# Shaping a minibinder against NAD(P)H dehydrogenase (quinone)

The starting design is a 65-residue minibinder that lays a strand and a helix against NAD(P)H dehydrogenase (quinone) from Pentapetalae.

Target: MATTKVYIVYYSLYGHVEIMAREVQRGANTVQGVEATLWQVPETLPNLVLEKMEAPPKADDVVEIKPEQLVEADGFIFGFPSRFGMMPAQFIAFFDATHELWSTQALAGKPAGIFWSTGFHGGGQENSACRVQVNQVSIGI

Starting binder: EIREFSSDNLKVAFDSKDDKLTVYFEFNLGDGETIGFIVEATKDNLELFAKLIAIFVQFIKERSN

Co-folded model of the target and the binder:
């Protein structure tokens, strides 16, 4: 009995996308033949900056993904907060690190999905589905 | 070819070109938050494409309750 491995890879600054990613994993538990594993993208901001921003601690039960681990999955779901229609720098850095895998076709043919949220903790909301769509397509998923 | 459907709080668009299928969803949660997702796969991988869509659909159903 073959199980389809799906990696859910997220970046979350204030915890909202982390909650969404866990909900996506719970949804995956209802899909027959799917095994979904959560991963978080490495943080790039210094701890001092995170403290000044009052960011909550990262989940301690979710492993940080390394680019080479993507080859283990059959498919991907990437999640991140969207601000002004932009992917966060932390996720851009992660995709840059996966460039070698794409150029060697190690990930070729694997289906992928992306989710995003435009909600703002403590701020206004900006929704530009068109801009986020363009950014996601340009990343080559 | 692009096909679109929209209602009060949901937009769905489907695009089929050459050997690729793309589905776009946009769901407005009613508290000012909008969740979007997009899924893309080649036509020779339809089973996994459908599974990824089902995962997002289940997520939306649970969040709407």
């Amino acid at each position: 009995m073959a199980t389809t491995k799906v990696y859910i890879v997220y970046y979350s600054l204030y915890g909202h996308v982390e909650i969404m990613a866990r909900e996506v994993q719970r949804g995956a538990n209802t899909v027959q033949g799917v095994e979904a594993t959560l991963w978080q993208v490495p943080e790039t901001l210094p701890n001092l900056v995170l403290e000044k921003m009052e960011a909550p601690p990262k989940a301690d039960d979710v492993v940080e993904i390394k680019p080479e681990q993507l080859v283990e999955a059959d498919g991907f779901i990437f999640g991140f907060p969207s601000r002004f229609g932009m992917m966060p720098a932390q996720f851009i850095a992660f995709f840059d690190a996966t460039h070698e895998l794409w150029s060697t076709q190690a990930l070729a043919g694997k289906p992928a999905g992306i989710f995003w949220s435009t909600g703002f903790h403590g701020g206004g909301q900006e929704n530009s589905a068109c801009r986020v769509q363009v950014n996601q397509v340009s990343i080559g998923i | 070819e692009i096909r679109e459907f929209s209602s009060d709080n949901l937009k769905v668009a489907f695009d089929s070109k050459d050997d690729k299928l793309t589905v776009y969803f946009e769901f407005n949660l009613g508290d000012g938050e909008t969740i979007g997702f997009i899924v893309e796969a080649t036509k020779d991988n339809l089973e996994l494409f459908a599974k990824l869509i089902a995962i997002f659909v289940q997520f939306i159903k649970e969040r709407s309750n």

The binder's fourth strand pairs with a target strand, with backbone hydrogen bonds from T34, G36, I38 and E40 to target T118, W116, I114 and A112. Alongside it, the binder's helix sets L48, L52, I55, F56 and F59 on a largely hydrophobic surface, while E62 and R63 form salt bridges with target R26 and E23.

Every structure and outcome here comes from computation, with nothing measured at the bench. Each step makes substitutions in the best design so far, called the incumbent.

## Step 1: L48V

Problem: What is the net effect of L48V on predicted binding?

Solution: A net gain, and this variant becomes the incumbent. Valine sits in the helix against target T4, D74 and P111, just as leucine does. The shorter side chain may let the binder settle more comfortably, since new contacts appear elsewhere, including binder I38 with target V134.

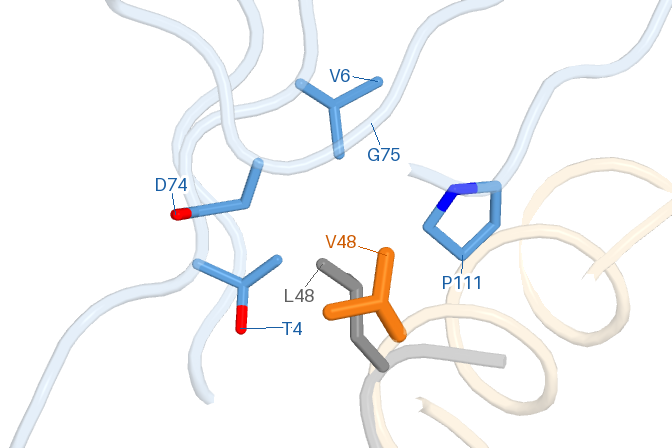
L48V beside target T4, D74 and P111, with the old side chain gray, the new one orange and target residues blue. Dashes in these pictures mark polar contacts in a single prediction; the text follows the consensus of the predictions, so the two can differ.

## Step 2: V39Y

Problem: Determine whether V39Y retains, exceeds or falls short of the incumbent's predicted binding.

Solution: It falls short. Valine on the pairing strand only grazes target A112 and G113. Tyrosine rests on G113, but binder F56 loses target I77 and F115, suggesting that bulk here disturbs the neighboring helix.

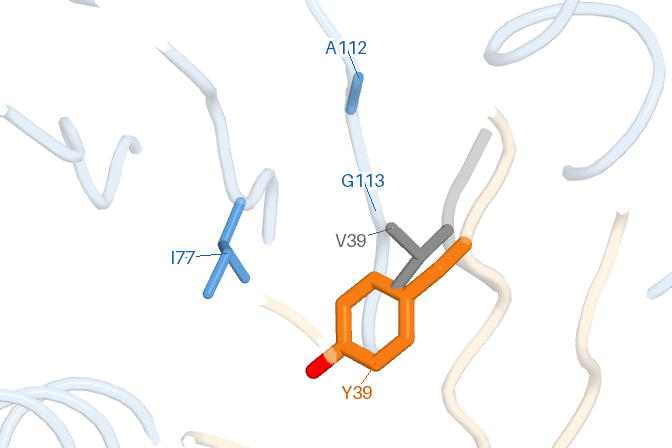
V39Y with target I77, A112 and G113.

## Step 3: I38T, F49L and E62R

Problem: Say we introduce I38T, F49L and E62R. Gain, loss or no real change?

Solution: A predicted loss. Threonine keeps the strand's backbone bond but gives up packing against target I114 and W116. Arginine replaces the salt bridge to target R26 with a meeting of positive charges. Either could hurt, while position 49 stays peripheral.

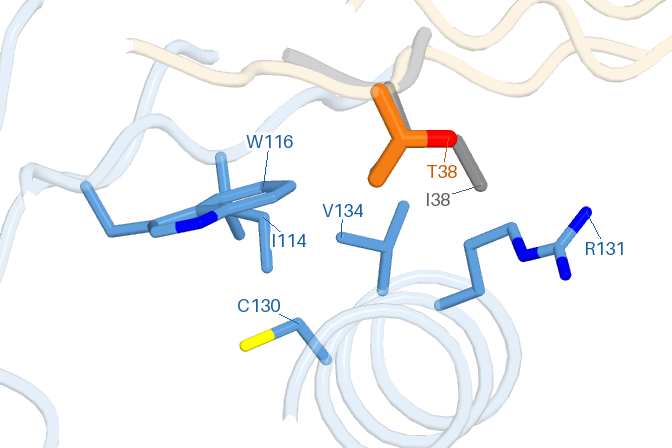
I38T among target I114, W116, R131 and V134.

## Step 4: F37E, T42I and K51N

Problem: Do F37E, T42I and K51N do anything to binding at all?

Solution: Yes, they are predicted to weaken it greatly. The binder adopts a different pose, with I42 against target I19, M20 and E23. Position 37 loses target F115, and position 51 loses target T4 and V34. Placing a charge at hydrophobic position 37 is a plausible cause, though it is not tested alone.

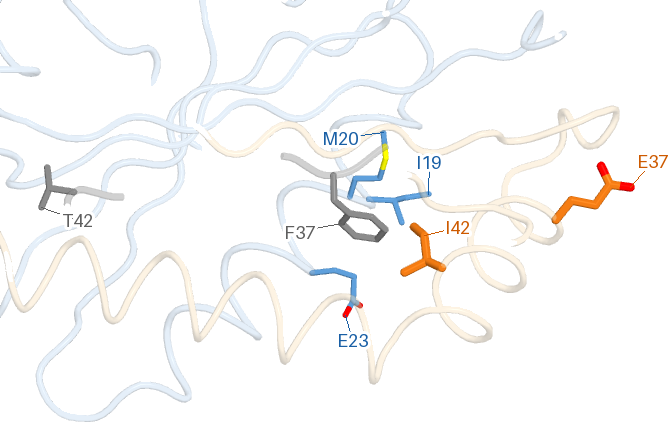
T42I and F37E with target I19, M20 and E23, the old binder overlaid on the new pose.

## Step 5: F49E

Problem: Which better describes the F49E variant: stronger than the incumbent, or weaker?

Solution: Neither; predicted binding is about equal, so the incumbent stays. Glutamate leans on target P111, which phenylalanine only brushes, while binder E40 loses hydrogen bonds to target A112 and S138. This helix position seems peripheral enough to accept a charge.

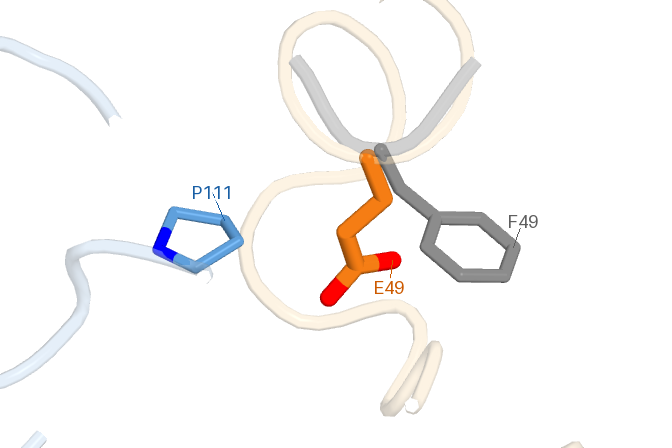
F49E beside target P111.

## Step 6: E26K, F49L and F56T

Problem: What is the net effect of combining E26K, F49L and F56T?

Solution: A net loss in modelled binding. Threonine, small and polar, lacks phenylalanine's contacts with target I77 and F115. Lysine on the third strand drops a hydrogen bond to target N127, and position 49 remains marginal. The lost hydrophobic cover is a likely contributor.

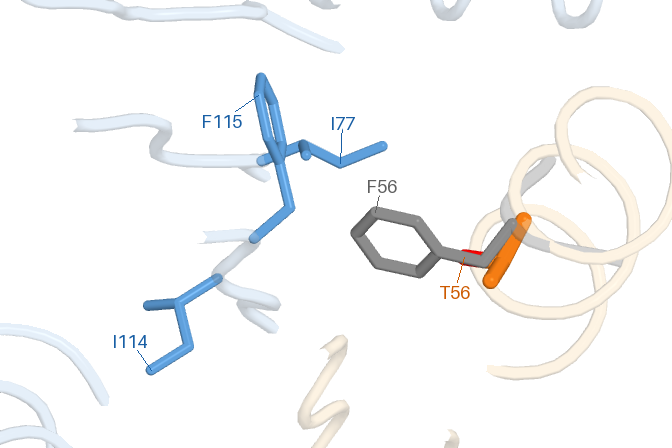
F56T with target I77, I114 and F115.

## Step 7: I55L

Problem: Does I55L retain, exceed or fall short of the incumbent's computed binding?

Solution: It retains it, and is not adopted. Leucine keeps target A28 and I77 while trading V6 for V31 and V34. This greasy patch beneath the helix apparently accepts either shape.

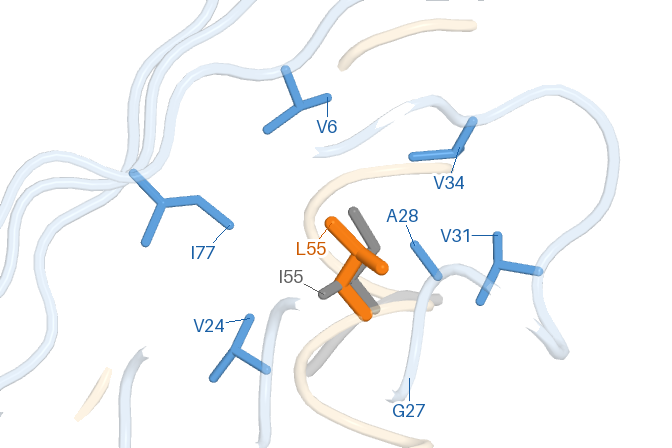
I55L among target V6, A28, V31, V34 and I77.

## Step 8: V39M and E40I

Problem: Say we build in V39M and E40I. Gain, loss or no real change?

Solution: A loss is predicted. Methionine reaches target G113, and isoleucine keeps the backbone pairing while adding contacts with target V134 and N135. However, binder Y24 and E26 let go of target N127. Bulk at 39 may again be unwelcome, though the two substitutions cannot be separated.

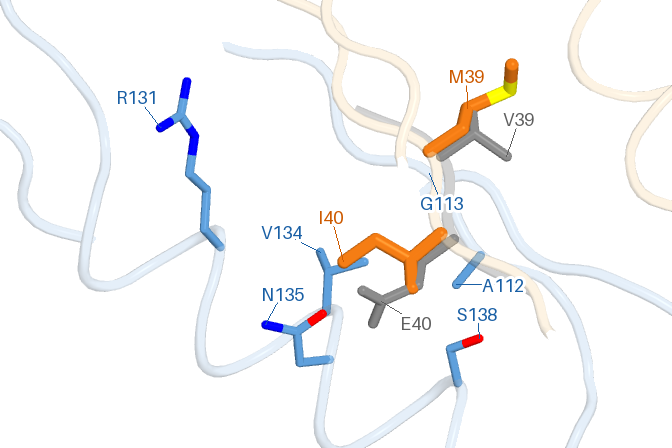
E40I and V39M with target A112, G113, V134, N135 and S138.

## Step 9: V48H and Q58N

Problem: Do V48H and Q58N affect binding at all?

Solution: Yes, predicted binding falls sharply. Histidine touches the same target residues as valine, and asparagine, farther along the helix, hydrogen-bonds to target G27 and T30, so the contacts do not explain the drop. Perhaps a large polar ring fits poorly where valine outperforms leucine.

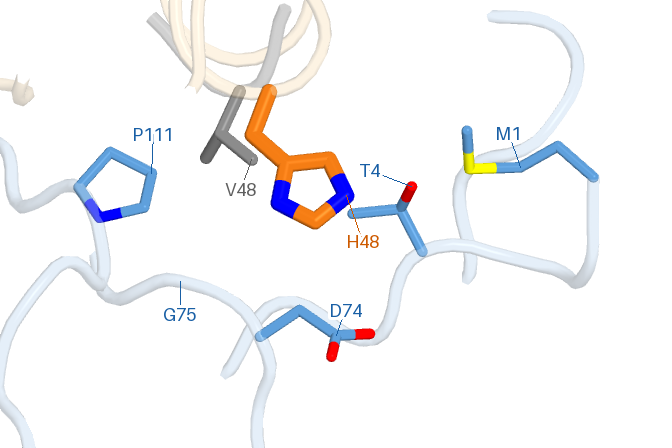
V48H beside target T4, D74 and P111.

## Step 10: T34W, G36I and F56M

Problem: Is the variant with T34W, G36I and F56M a stronger binder or a weaker one?

Solution: Neither, by prediction, and the incumbent stands. Both strand positions keep their backbone bonds, with tryptophan adding target H121 and isoleucine packing against target W116 and T118. Methionine holds target I77 but loses F115. Gains and losses may cancel.

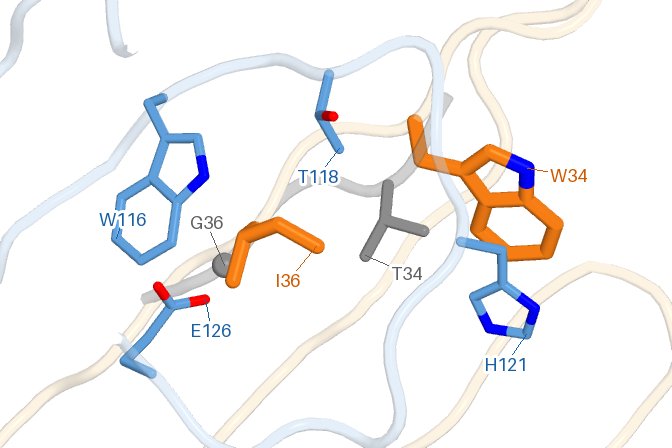
T34W and G36I with target W116, T118 and H121.

## Step 11: E26L and T34N

Problem: What net effect do E26L and T34N have?

Solution: Essentially none on predicted binding, so neither is kept. Asparagine preserves the backbone bond to target T118. Leucine and binder Y24 both lose target N127, which suggests that those contacts are dispensable and do not alone explain steps 6 and 8.

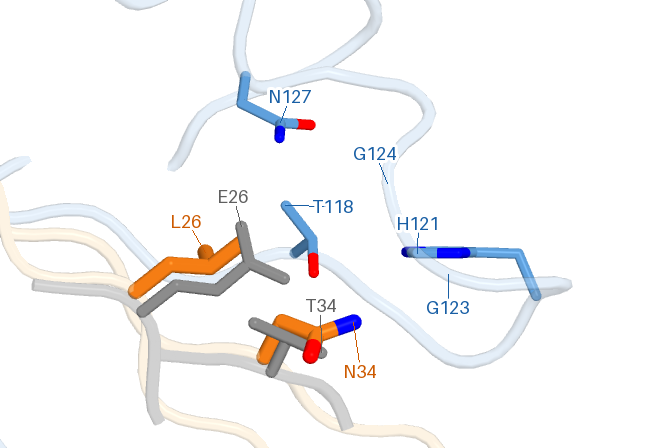
T34N and E26L with target T118, H121 and N127.

## Step 12: K20H, K51H and R63A

Problem: Determine whether the variant with K20H, K51H and R63A retains, exceeds or falls short of the incumbent's modelled binding.

Solution: It retains it, leaving the incumbent in place. H51 reproduces lysine's hydrogen bond to target T4, and position 20 has little contact to lose. Alanine removes the salt bridge to target E23, which therefore looks optional.

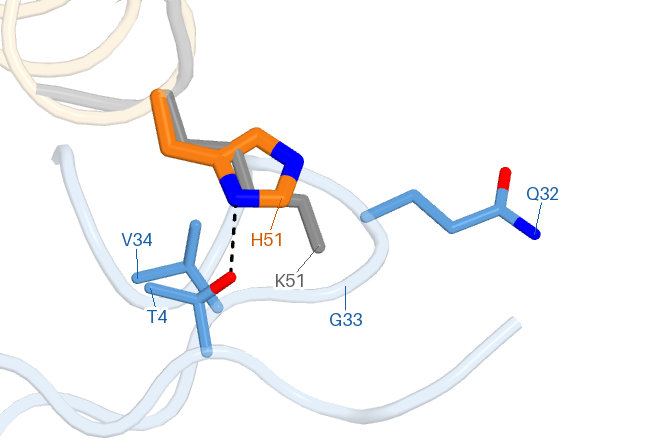
K51H beside target T4, G33 and V34.

## Step 13: T42S and K51Y

Problem: Suppose we make T42S and K51Y. Gain, loss or no real change?

Solution: A computed loss. Serine gives up target I141, while tyrosine lies against target T4, V31 and V34 without hydrogen-bonding to T4. Because the I141 contact also vanishes in neutral steps, the missing hydrogen bond is the likelier cause.

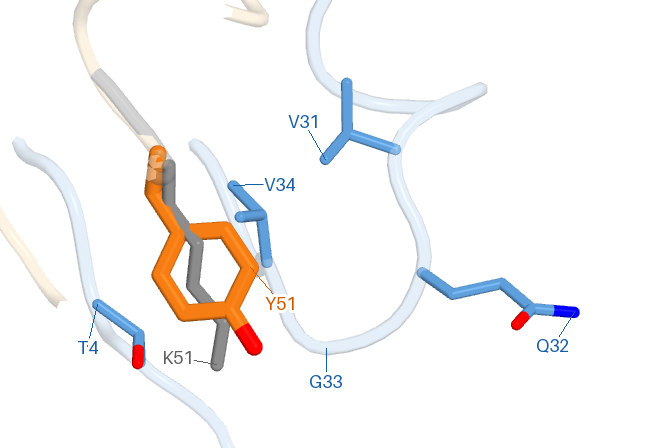
K51Y with target T4, V31 and V34.

## Step 14: N45K

Problem: Does N45K do anything to binding?

Solution: Yes, it strengthens predicted binding and joins L48V in the incumbent. In the loop before the helix, both residues hydrogen-bond to the backbone of target G109 and touch P111. The contacts leave this gain unexplained.

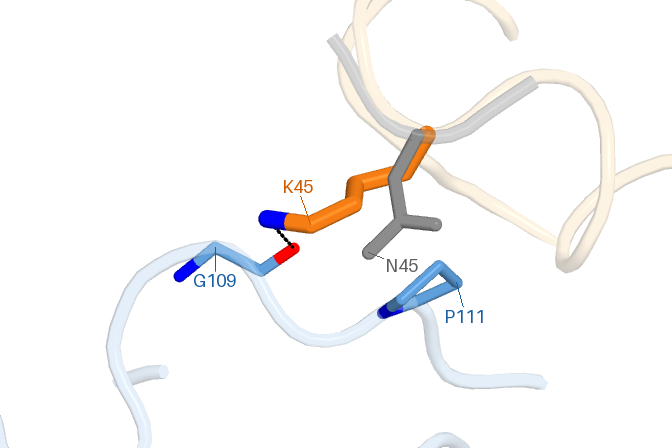
N45K beside target G109 and P111.

## Step 15: G36H and E62I

Problem: Which better describes the variant with G36H and E62I: stronger or weaker?

Solution: Stronger, as modelled, and both substitutions carry forward. Histidine keeps glycine's backbone bond, packs along target W116, S117 and T118, and hydrogen-bonds to T118. Isoleucine exchanges a salt bridge for packing against target E23 and R26. Filling the space beside glycine plausibly helps, but neither substitution is isolated.

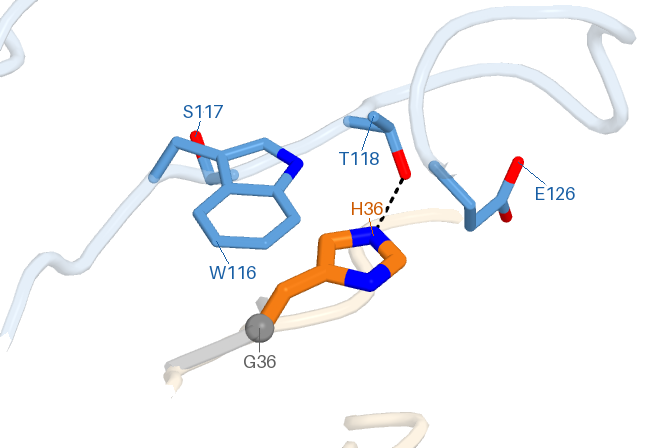
G36H with target W116, S117 and T118.

## Step 16: K20I, F37M and T42P

Problem: What is the net effect of K20I, F37M and T42P?

Solution: A net gain in predicted binding, and all three are kept. Isoleucine on the third strand finds target I139, methionine maintains the contact with target F115, and proline settles against target G109. Added nonpolar contact may explain the gain, which belongs to the group.

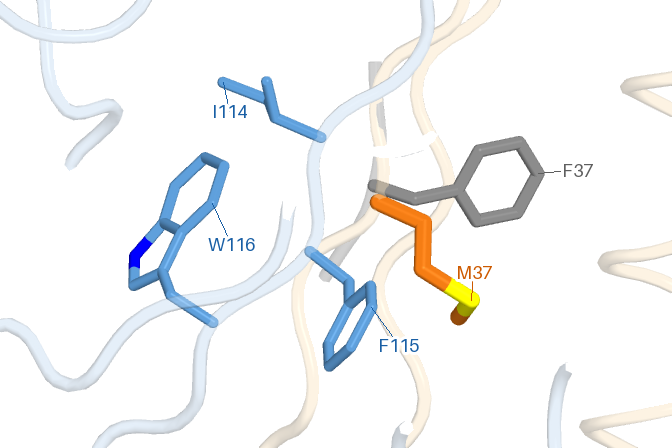
F37M beside target I114, F115 and W116.

## The resulting design

The best design carries K20I, G36H, F37M, T42P, N45K, L48V and E62I. Its interface is confidently modelled, and it is predicted to bind far better than the start.

Final binder: EIREFSSDNLKVAFDSKDDILTVYFEFNLGDGETIHMIVEAPKDKLEVFAKLIAIFVQFIKIRSN

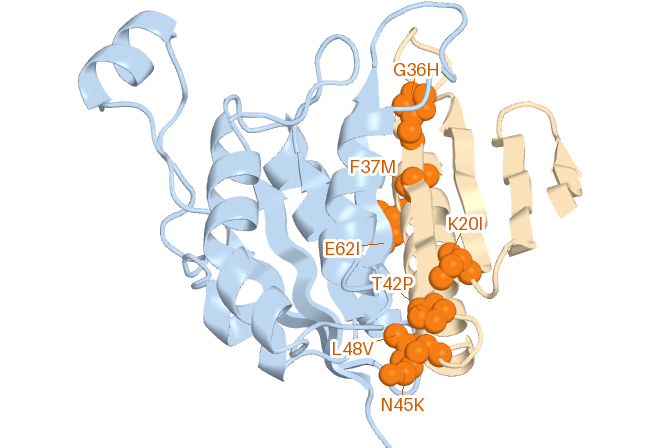
The final complex, with the target pale blue, the binder pale orange and changed side chains as orange spheres.

## What this target wants

The predictions favor a strand paired through binder positions 34, 36, 38 and 40, with hydrophobic side chains at 37 and 38. Position 34 tolerates variety. Histidine at 36, proline at 42 and isoleucine at 20 and 62 all appear in improved combinations.

On the helix, they favor compact valine at 48, hydrophobic residues at 52, 55, 56 and 59, and a side chain at 51 that can hydrogen-bond to target T4. Lysine is preferred to asparagine at loop position 45.

The predictions argue against bulk at 39. With less certainty, since these substitutions come in groups, they also disfavor a charge at 37, threonine at 38 or 56, histidine at 48 and a positive charge facing target R26.